Seventeen Residue Questions: A Nanobody Against Ribonuclease VapCThe target is Ribonuclease VapC, a bacterial protein.

Target sequence: MIYLDTSVALAHLLAEDRMPPEALWRESLTSSRLLEYEIWTRIHARRLARSHGDEVRALLARVALVELAPPVLARALEPFPRPVRTLDALHLAAIEFLRGRGQRVELASYDERLIAAARDLRIPLRDL

Starting binder, a nanobody numbered straight along its chain: EVQLVESGGGLVQAGGSLRLSCVASGITVGNSMLAWYRQPPGNERDWVATIFGSIINYADSVKGRFTVSRDNAKNTLYLQMNSLEPEDTATYYCWDMRYNIWGQGTLVTVSS

A model of the two together, with the target as the first chain:
């Protein structure tokens, strides 16, 4: 399955320079509840709710969201191989939760800091 | 409250077929990421298959022999197991990703 980071979701929703491949959207997509939060806060900050709100809802309906519950949050409290920002720690913790359940998870992200931290954890990366 | 209940396990001869059911309550199987796992005796729990929307992924060891389906009207997930082998002997579990809820499991024994 592919863990979708906010950077990839926004690149798609806002037609940014780095458009994700069409093949990505045919994969089994997962993320955490944090994706929903980050997308909506960015959409509202840019005043795009009327123009993009339906597309945001359609995208989020295609993504299976892990709850930010105690098992996930507990991992975010433990050390990482490198310093990480709070939101990156939550994404990594959700990925590690899924991998701990034996799921094969690849990260899709344009965020170089998140990619570097995921690589240190030996999380496979999806080519974009 | 979210609850998953597996059934349909039993004793079957090698080469046989068996259909497992997972009845869900507190979630809707049609819009949930659900998975089948199995735990062979004395071993760790292994992933078997995952379904979300119209996309189903299988472990290599079961691909072509096992099929996942669901009946939304009965809120039930199925695992059809064909060409069963003794190494398929395990307790089979249904899992909901969103709430991290497991069923109680159903035992499948494949005899030679």
């Amino acid at each position: 399955m592919i863990y979708l980071d906010t950077s990839v979701a926004l690149a798609h929703l806002l037609a940014e320079d780095r458009m994700p491949p069409e093949a990505l959207w045919r994969e089994s997509l997962t993320s955490s509840r944090l994706l929903e939060y980050e997308i909506w806060t960015r959409i509202h900050a840019r005043r795009l709710a009327r123009s993009h709100g339906d597309e945001v809802r359609a995208l989020l309906a295609r993504v299976a969201l892990v709850e930010l519950a105690p098992p996930v949050l507990a991992r975010a409290l433990e050390p990482f191989p490198r310093p990480v920002r709070t939101l990156d720690a939550l994404h990594l913790a959700a990925i590690e939760f899924l991998r701990g359940r034996g799921q094969r998870v690849e990260l899709a992200s344009y965020d170089e800091r998140l990619i570097a931290a995921a690589r240190d954890l030996r999380i496979p990366l999806r080519d974009l | 409250e979210v609850q998953l209940v597996e059934s349909g396990g039993g004793l079957v001869q090698a080469g046989g077929s068996l259909r497992l059911s997972c009845v869900a309550s507190g979630i809707t199987v049609g819009n949930s990421m659900l998975a089948w796992y199995r735990q062979p005796p004395g071993n760790e729990r292994d992933w078997v298959a995952t379904i979300f929307g119209s996309i189903i992924n299988y472990a290599d060891s079961v691909k072509g022999r096992f099929t996942v389906s669901r009946d939304n009207a009965k809120n039930t997930l199925y695992l059809q197991m064909n060409s069963l082998e003794p190494e398929d002997t395990a307790t089979y579990y249904c899992w909901d990703m969103r709430y991290n809820i497991w069923g109680q499991g159903t035992l499948v024994t494949v005899s030679s």

Nothing below has been tested at the bench: the structures and the outcomes alike are computed predictions.

Would R98S likely compromise the hold of the binder on the target? Yes, and by a large margin in the prediction. Arg98 sits in CDR3, where it forms a salt bridge with the target's Glu67 and rests against it, despite having the target's Arg33, another positive charge, close by. With Ser98 the model no longer settles on a placement for the binder, so no new contacts can be read. A likely reason is that serine is short and uncharged, and cannot replace the salt bridge. The starting binder remains the baseline; only a candidate predicted to do better replaces it.

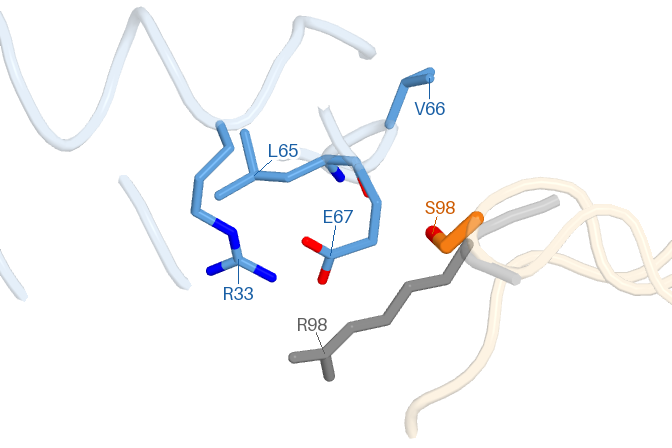
R98S, with the old side chain in gray, the new one in orange and the target's Arg33, Leu65, Val66 and Glu67 in blue, the variant laid onto the earlier pose. Only one of the repeated predictions is pictured each time, with dashes for its possible hydrogen bonds; the text counts only contacts that most of the models share.

Which direction does binding move with W95I? Sharply downward, by prediction. Trp95, also in CDR3, lies against the target's Phe97 and Arg101. Once it becomes isoleucine, the model loses its confident placement of the binder. Isoleucine is greasy too, but it is smaller than tryptophan and has no aromatic ring, so it probably covers less of this patch. The mutation is dropped.

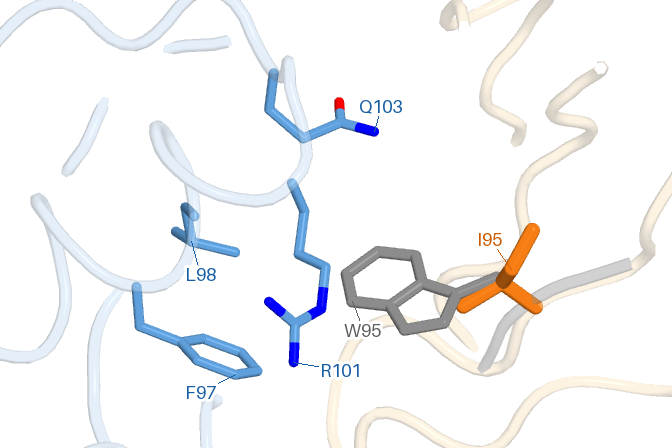
W95I beside the target's Phe97, Leu98, Arg101 and Gln103, the variant laid onto the earlier pose.

In the computational model, does F52R tighten or loosen the complex with the target? It loosens the complex greatly. Phe52 belongs to CDR2 and nestles against the target's Arg62, Val63 and Ala64. The arginine version gives no placement the model trusts. Arginine brings a positive charge to a spot that already holds the target's Arg62, and swaps a greasy ring for a charged chain next to Val63 and Ala64; both plausibly count against it. The baseline keeps Phe52.

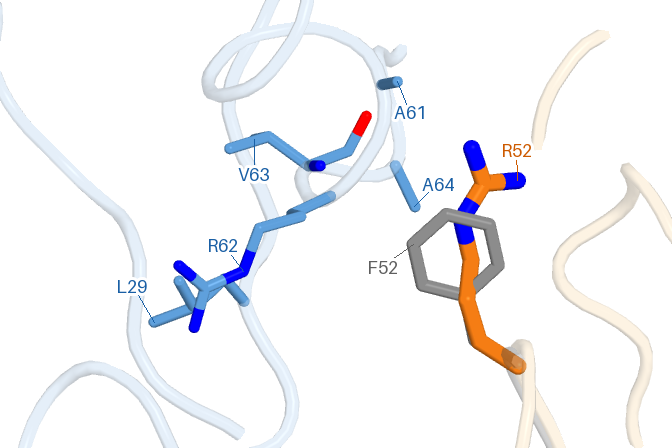
F52R beside the target's Leu29, Ala61, Arg62, Val63 and Ala64, the variant laid onto the earlier pose.

Is N100A likely to make the binder stickier toward the target? No, likely far less sticky. Asn100 in CDR3 touches the target's Phe97 and hydrogen-bonds to the target's Arg101. With alanine there, the model finds no dependable pose. Alanine's small, nonpolar side chain cannot form that hydrogen bond, which may be what the candidate misses. Asn100 stays.

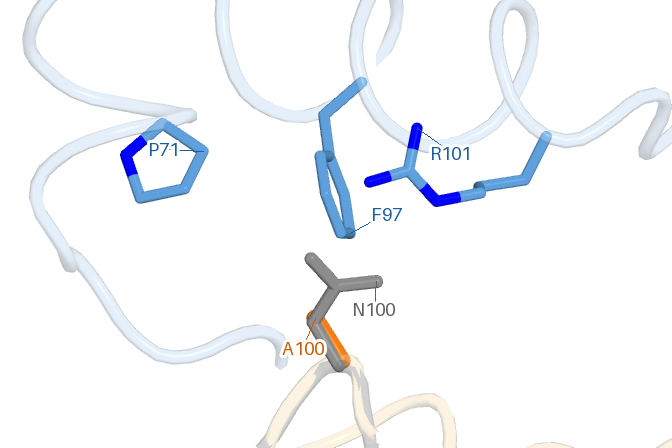
N100A beside the target's Pro71, Phe97 and Arg101, the variant laid onto the earlier pose.

When comparing with the baseline, has the F52V version improved binding to the target? No, predicted binding has declined, though the binder still finds a pose. Phe52 rests against the target's Arg62, Val63 and Ala64; Val52 makes only light contact with Ser28, Leu29 and Ala64. Changes also appear elsewhere: the binder's Arg98 loses its salt bridge with Glu67 and leans on Leu65 instead, the binder's Met97 leaves Leu65, and the binder's Trp102 leaves Arg101. Valine is greasy but small, so it probably fills this spot poorly. Phe52 stays in the baseline.

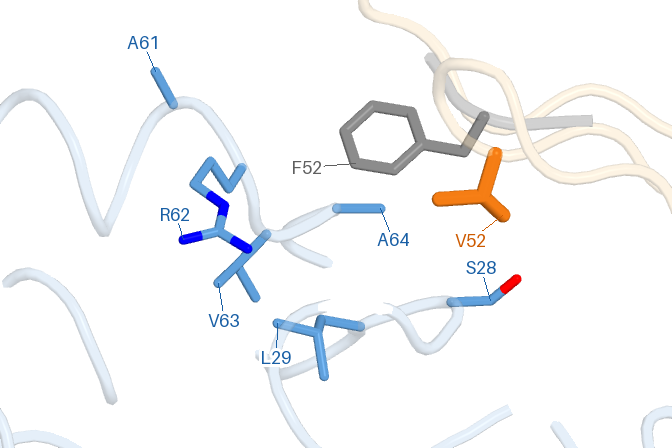
F52V beside the target's Ser28, Leu29, Ala61, Arg62, Val63 and Ala64.

Would G53E likely compromise the hold of the binder on the target? Unlikely; the predicted hold tightens. Gly53, in CDR2, has no steady contact with the target. Glu53 gains a light one, grazing the target's Ala61 and Arg62. A negative side chain near the positive Arg62 is a reasonable explanation, though the contact is too slight to settle the matter. G53E is carried forward, and the baseline now has Glu53.

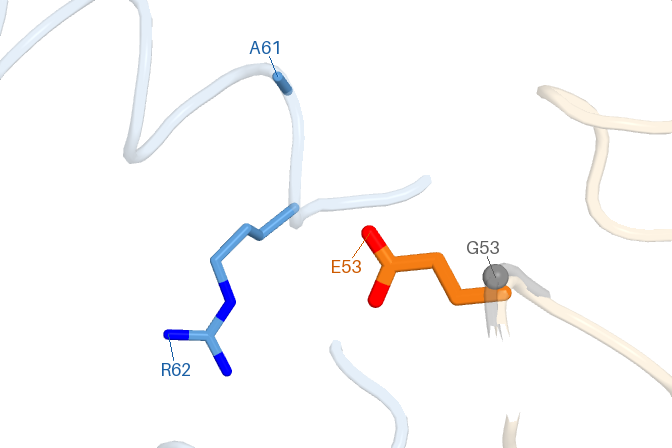
G53E beside the target's Ala61 and Arg62.

Which direction does binding move with R98K? Downward, in the prediction. In the current baseline, Arg98 forms a salt bridge with the target's Glu67, and the two residues also hydrogen-bond backbone to backbone. Lys98 still rests against Glu67 and still sits near the like-charged Arg33, but the salt bridge and the backbone hydrogen bond are both gone from the model. A positive charge alone therefore seems not to be enough here. Arg98 stays.

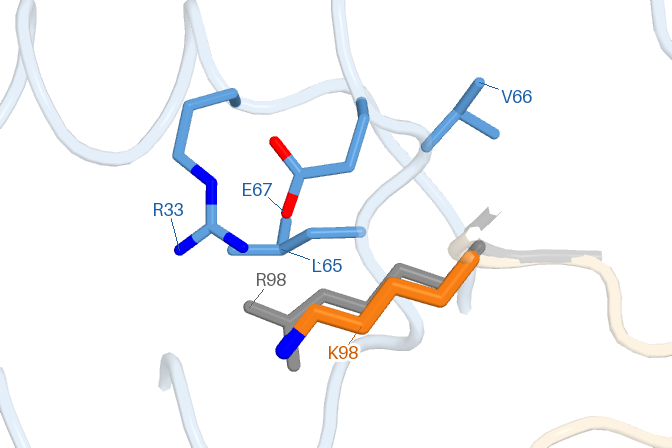
R98K beside the target's Arg33, Leu65, Val66 and Glu67.

In the computational model, does the pair E53D and Y99N tighten or loosen the complex with the target? It loosens the complex greatly. Glu53 in CDR2 grazes the target's Ala61 and Arg62, while Tyr99 in CDR3 lies against the target's Glu67. With both mutations in place, the model has no pose it trusts. Aspartate keeps the negative charge on a shorter chain, whereas asparagine gives up an aromatic ring. Because the two arrive together, this candidate cannot say which one does the harm. Neither is kept.

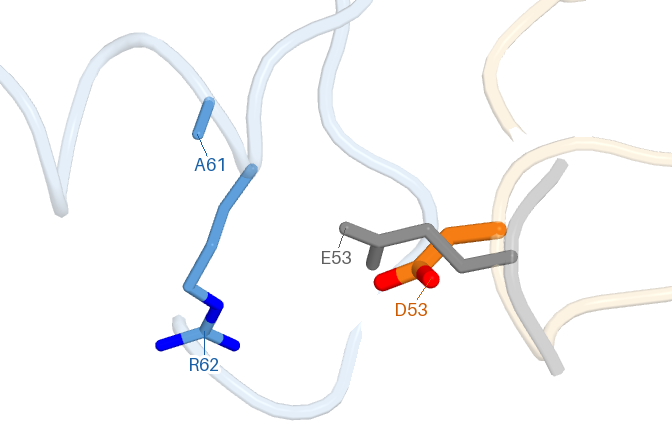
E53D, from the candidate that also carries Y99N, beside the target's Ala61 and Arg62, the variant laid onto the earlier pose.

Is Y99N, on its own this time, likely to make the binder stickier toward the target? No, likely far less sticky. Tyr99 again gives up its place against the target's Glu67, and again the model cannot place the binder with confidence. So Y99N is sufficient by itself for a large predicted loss, while the effect of E53D remains unknown. Asparagine is smaller and lacks the ring, which probably leaves Glu67 poorly covered. The baseline keeps Tyr99.

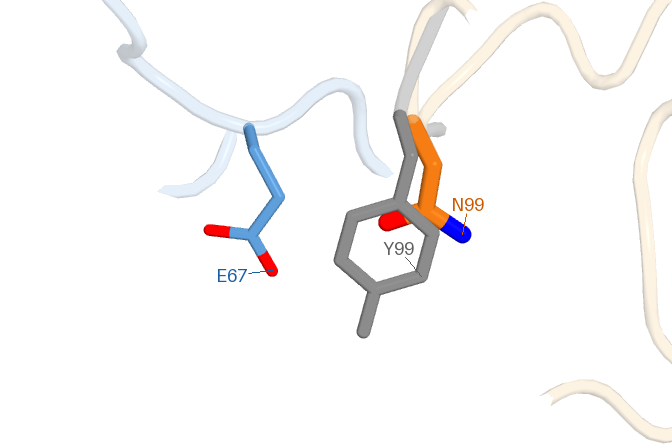
Y99N beside the target's Glu67, the variant laid onto the earlier pose.

When comparing with the baseline, has the version with N57G and N100F improved binding to the target? No, predicted binding has declined severely. Asn57 in CDR2 only brushes the target's Ser28. Asn100 in CDR3 touches the target's Phe97 and hydrogen-bonds to Arg101. The double mutant yields no reliable pose. Phenylalanine's side chain cannot make the hydrogen bond to Arg101, which may contribute, but the two mutations are not separated, so neither can be blamed alone. Both are dropped.

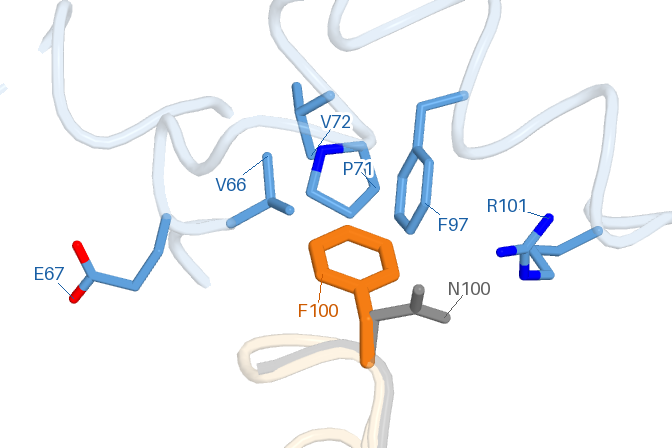
N100F, from the candidate that also carries N57G, beside the target's Val66, Glu67, Pro71, Val72, Phe97 and Arg101, the variant laid onto the earlier pose.

Would I55H together with Y99R likely compromise the hold of the binder on the target? Yes, the predicted loss is large. Ile55 in CDR2 rests against the target's Glu27 and Ser28, and Tyr99 in CDR3 against Glu67. With histidine and arginine in their places, the model has no confident arrangement to offer. Arginine could in principle attract the negative Glu67, yet any such benefit does not rescue the candidate. The contacts cannot divide the loss between the two mutations. The baseline is unchanged.

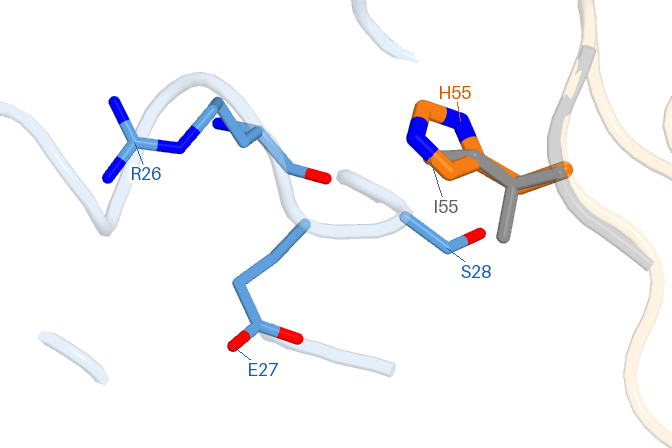
I55H, from the candidate that also carries Y99R, beside the target's Arg26, Glu27 and Ser28, the variant laid onto the earlier pose.

Which direction does binding move with W95Y? Sharply downward, by prediction. Trp95 lies against the target's Phe97 and Arg101, and its tyrosine replacement leaves the model without a trustworthy pose. Tyrosine is aromatic, so a ring alone does not appear to be sufficient; the greater size of tryptophan probably matters as well. Trp95 stays.

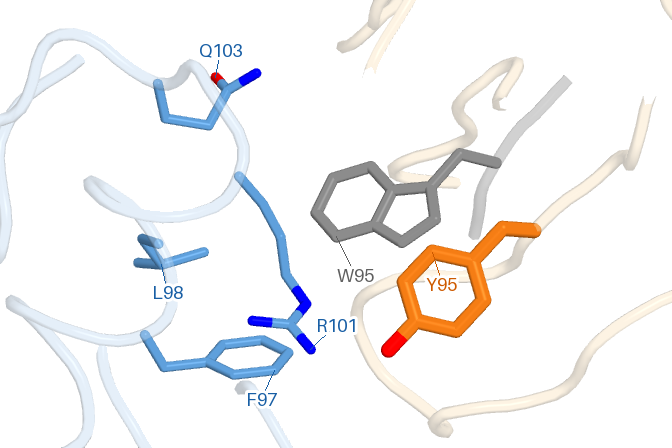
W95Y beside the target's Phe97, Leu98, Arg101 and Gln103.

In the computational model, does Y99W tighten or loosen the complex with the target? Neither; the modelled complex holds about as well as before. Tyr99 rests against the target's Glu67, and Trp99 does the same. The binder's Glu53 also settles more firmly against the target's Arg62, but with no clear predicted benefit. One large aromatic side chain seems able to stand in for another here. With nothing gained, the baseline keeps Tyr99.

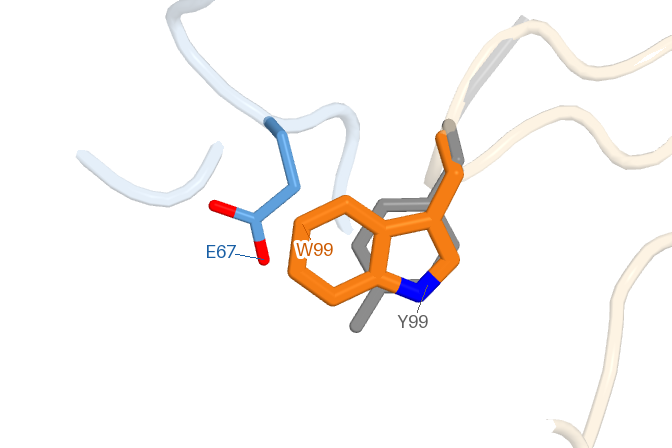
Y99W beside the target's Glu67.

Is the pair G30R and N100D likely to make the binder stickier toward the target? Yes, likely stickier. Position 30, in CDR1, has no steady contact with the target either as glycine or as arginine. At position 100, the asparagine's contact with the target's Phe97 persists in the aspartate, while its hydrogen bond to Arg101 gives way to a salt bridge. Pairing a negative charge with the positive Arg101 is a sensible explanation, but the mutations come together, so the credit stays unassigned. Both are carried forward: the baseline now has Arg30, Glu53 and Asp100.

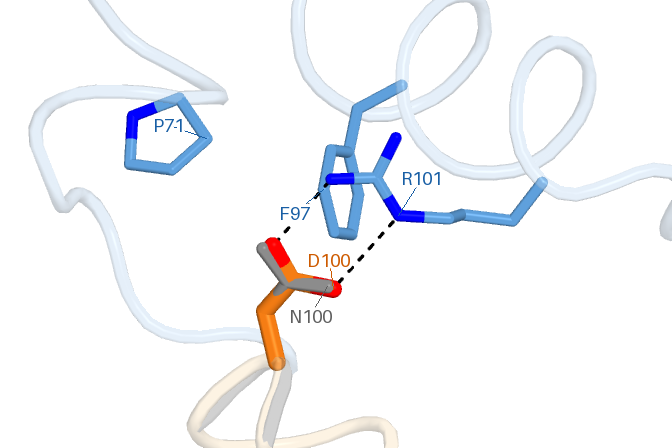
N100D, from the candidate that also carries G30R, beside the target's Pro71, Phe97 and Arg101.

When comparing with the baseline, has the M97A version improved binding to the target? Yes, predicted binding has improved. Met97 in CDR3 lies against the target's Ala64, Leu65, Val66 and Leu98, whereas Ala97 merely skims Val66 and Phe97. Meanwhile, the neighboring Arg98 of the binder now rests against the target's Glu67. Losing so much contact at position 97 would not suggest a gain, and the contacts do not fully explain it; the smaller side chain may let Arg98 sit better. M97A joins the baseline.

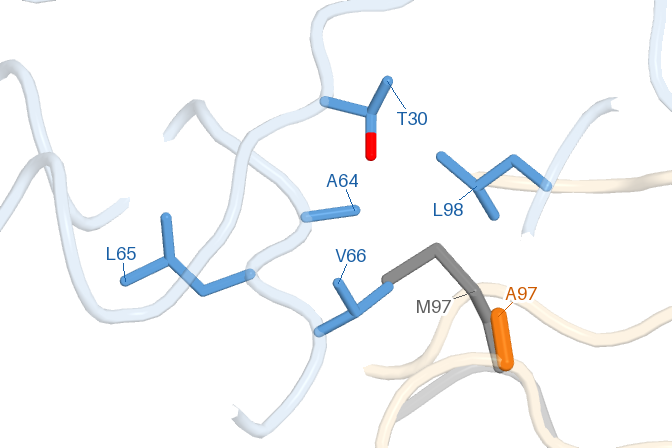
M97A beside the target's Thr30, Ala64, Leu65, Val66 and Leu98.

Would A35T likely compromise the hold of the binder on the target? Yes, and the predicted loss is large. Ala35 in CDR1 lightly touches the target's Gln103; Thr35 forms a hydrogen bond with it. Yet the binder's Thr50 and Trp95 lose their packing against Gln103, and the binder's Trp47 loses its contact with the target's Arg104. The bulkier threonine may disturb these neighbors, at a cost that one added hydrogen bond does not repay. Ala35 stays.

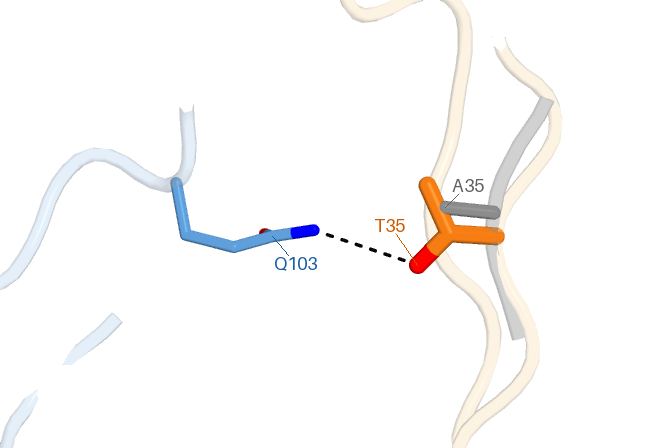
A35T beside the target's Gln103.

Which direction does binding move with T50L? Downward, in the prediction. Thr50 in CDR2 hydrogen-bonds to the target's Gln103 and rests against it. Leu50 only skims Gln103 and Ala64, and the whole pose shifts: the binder's Met33 moves from the target's Met1 toward Leu65 and Val66, Trp47 trades Arg104 for Gln103, and Phe52 leaves Arg62. Leucine's nonpolar side chain cannot make the hydrogen bond, which probably contributes. The baseline keeps Thr50.

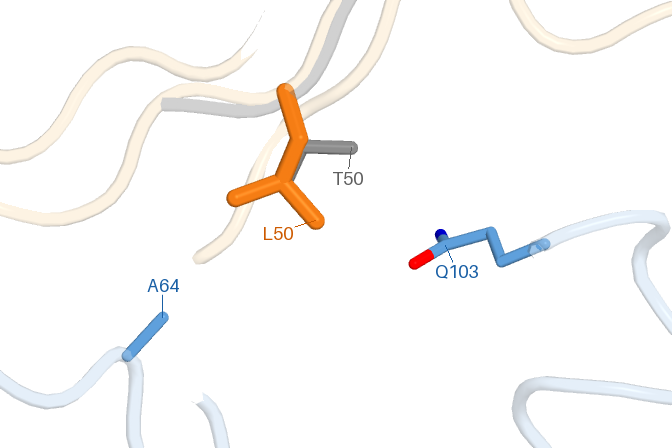
T50L beside the target's Ala64 and Gln103, the old binder laid onto the new pose.

The baseline left standing is the overall best, with G30R, G53E, M97A and N100D, and its predicted gain over the starting binder is large.

Final binder: EVQLVESGGGLVQAGGSLRLSCVASGITVRNSMLAWYRQPPGNERDWVATIFESIINYADSVKGRFTVSRDNAKNTLYLQMNSLEPEDTATYYCWDARYDIWGQGTLVTVSS

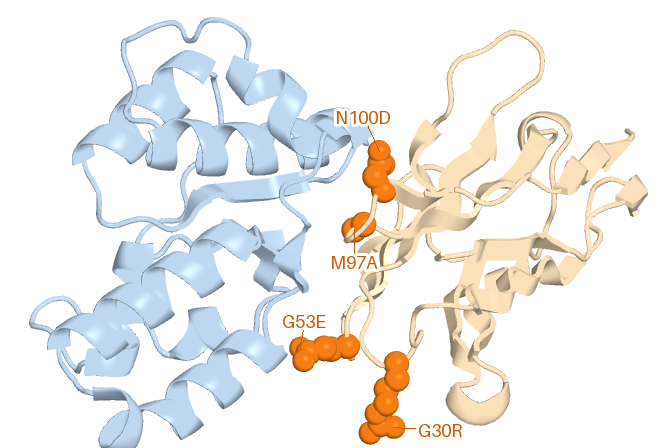
The whole final complex, with the target in pale blue, the binder in pale orange and the side chains that differ from the start as orange spheres.

What, then, does this target want from a binder? The predictions favor a CDR3 that does most of the gripping. Position 95 calls for tryptophan, set against the target's Phe97 and Arg101; isoleucine and tyrosine both fail there. Position 98 calls for arginine, paired with Glu67; lysine is worse and serine far worse. Position 99 favors a large aromatic side chain, tyrosine or tryptophan, and asparagine is best avoided. Position 100 needs a polar partner for Arg101: alanine does badly, and aspartate looks promising, although it is only seen alongside G30R. At position 97, small alanine is predicted to beat bulky methionine.

In CDR2, the predictions favor phenylalanine at position 52, since valine is too small and arginine is worse still. They favor threonine at position 50 for its hydrogen bond to Gln103, and glutamate at position 53, near Arg62. In CDR1, position 35 is best left as a small alanine. The broader lesson is to match the target's charges with opposite ones, to keep large aromatic side chains where they already cover the surface, and to be wary of a new contact that disturbs its neighbors.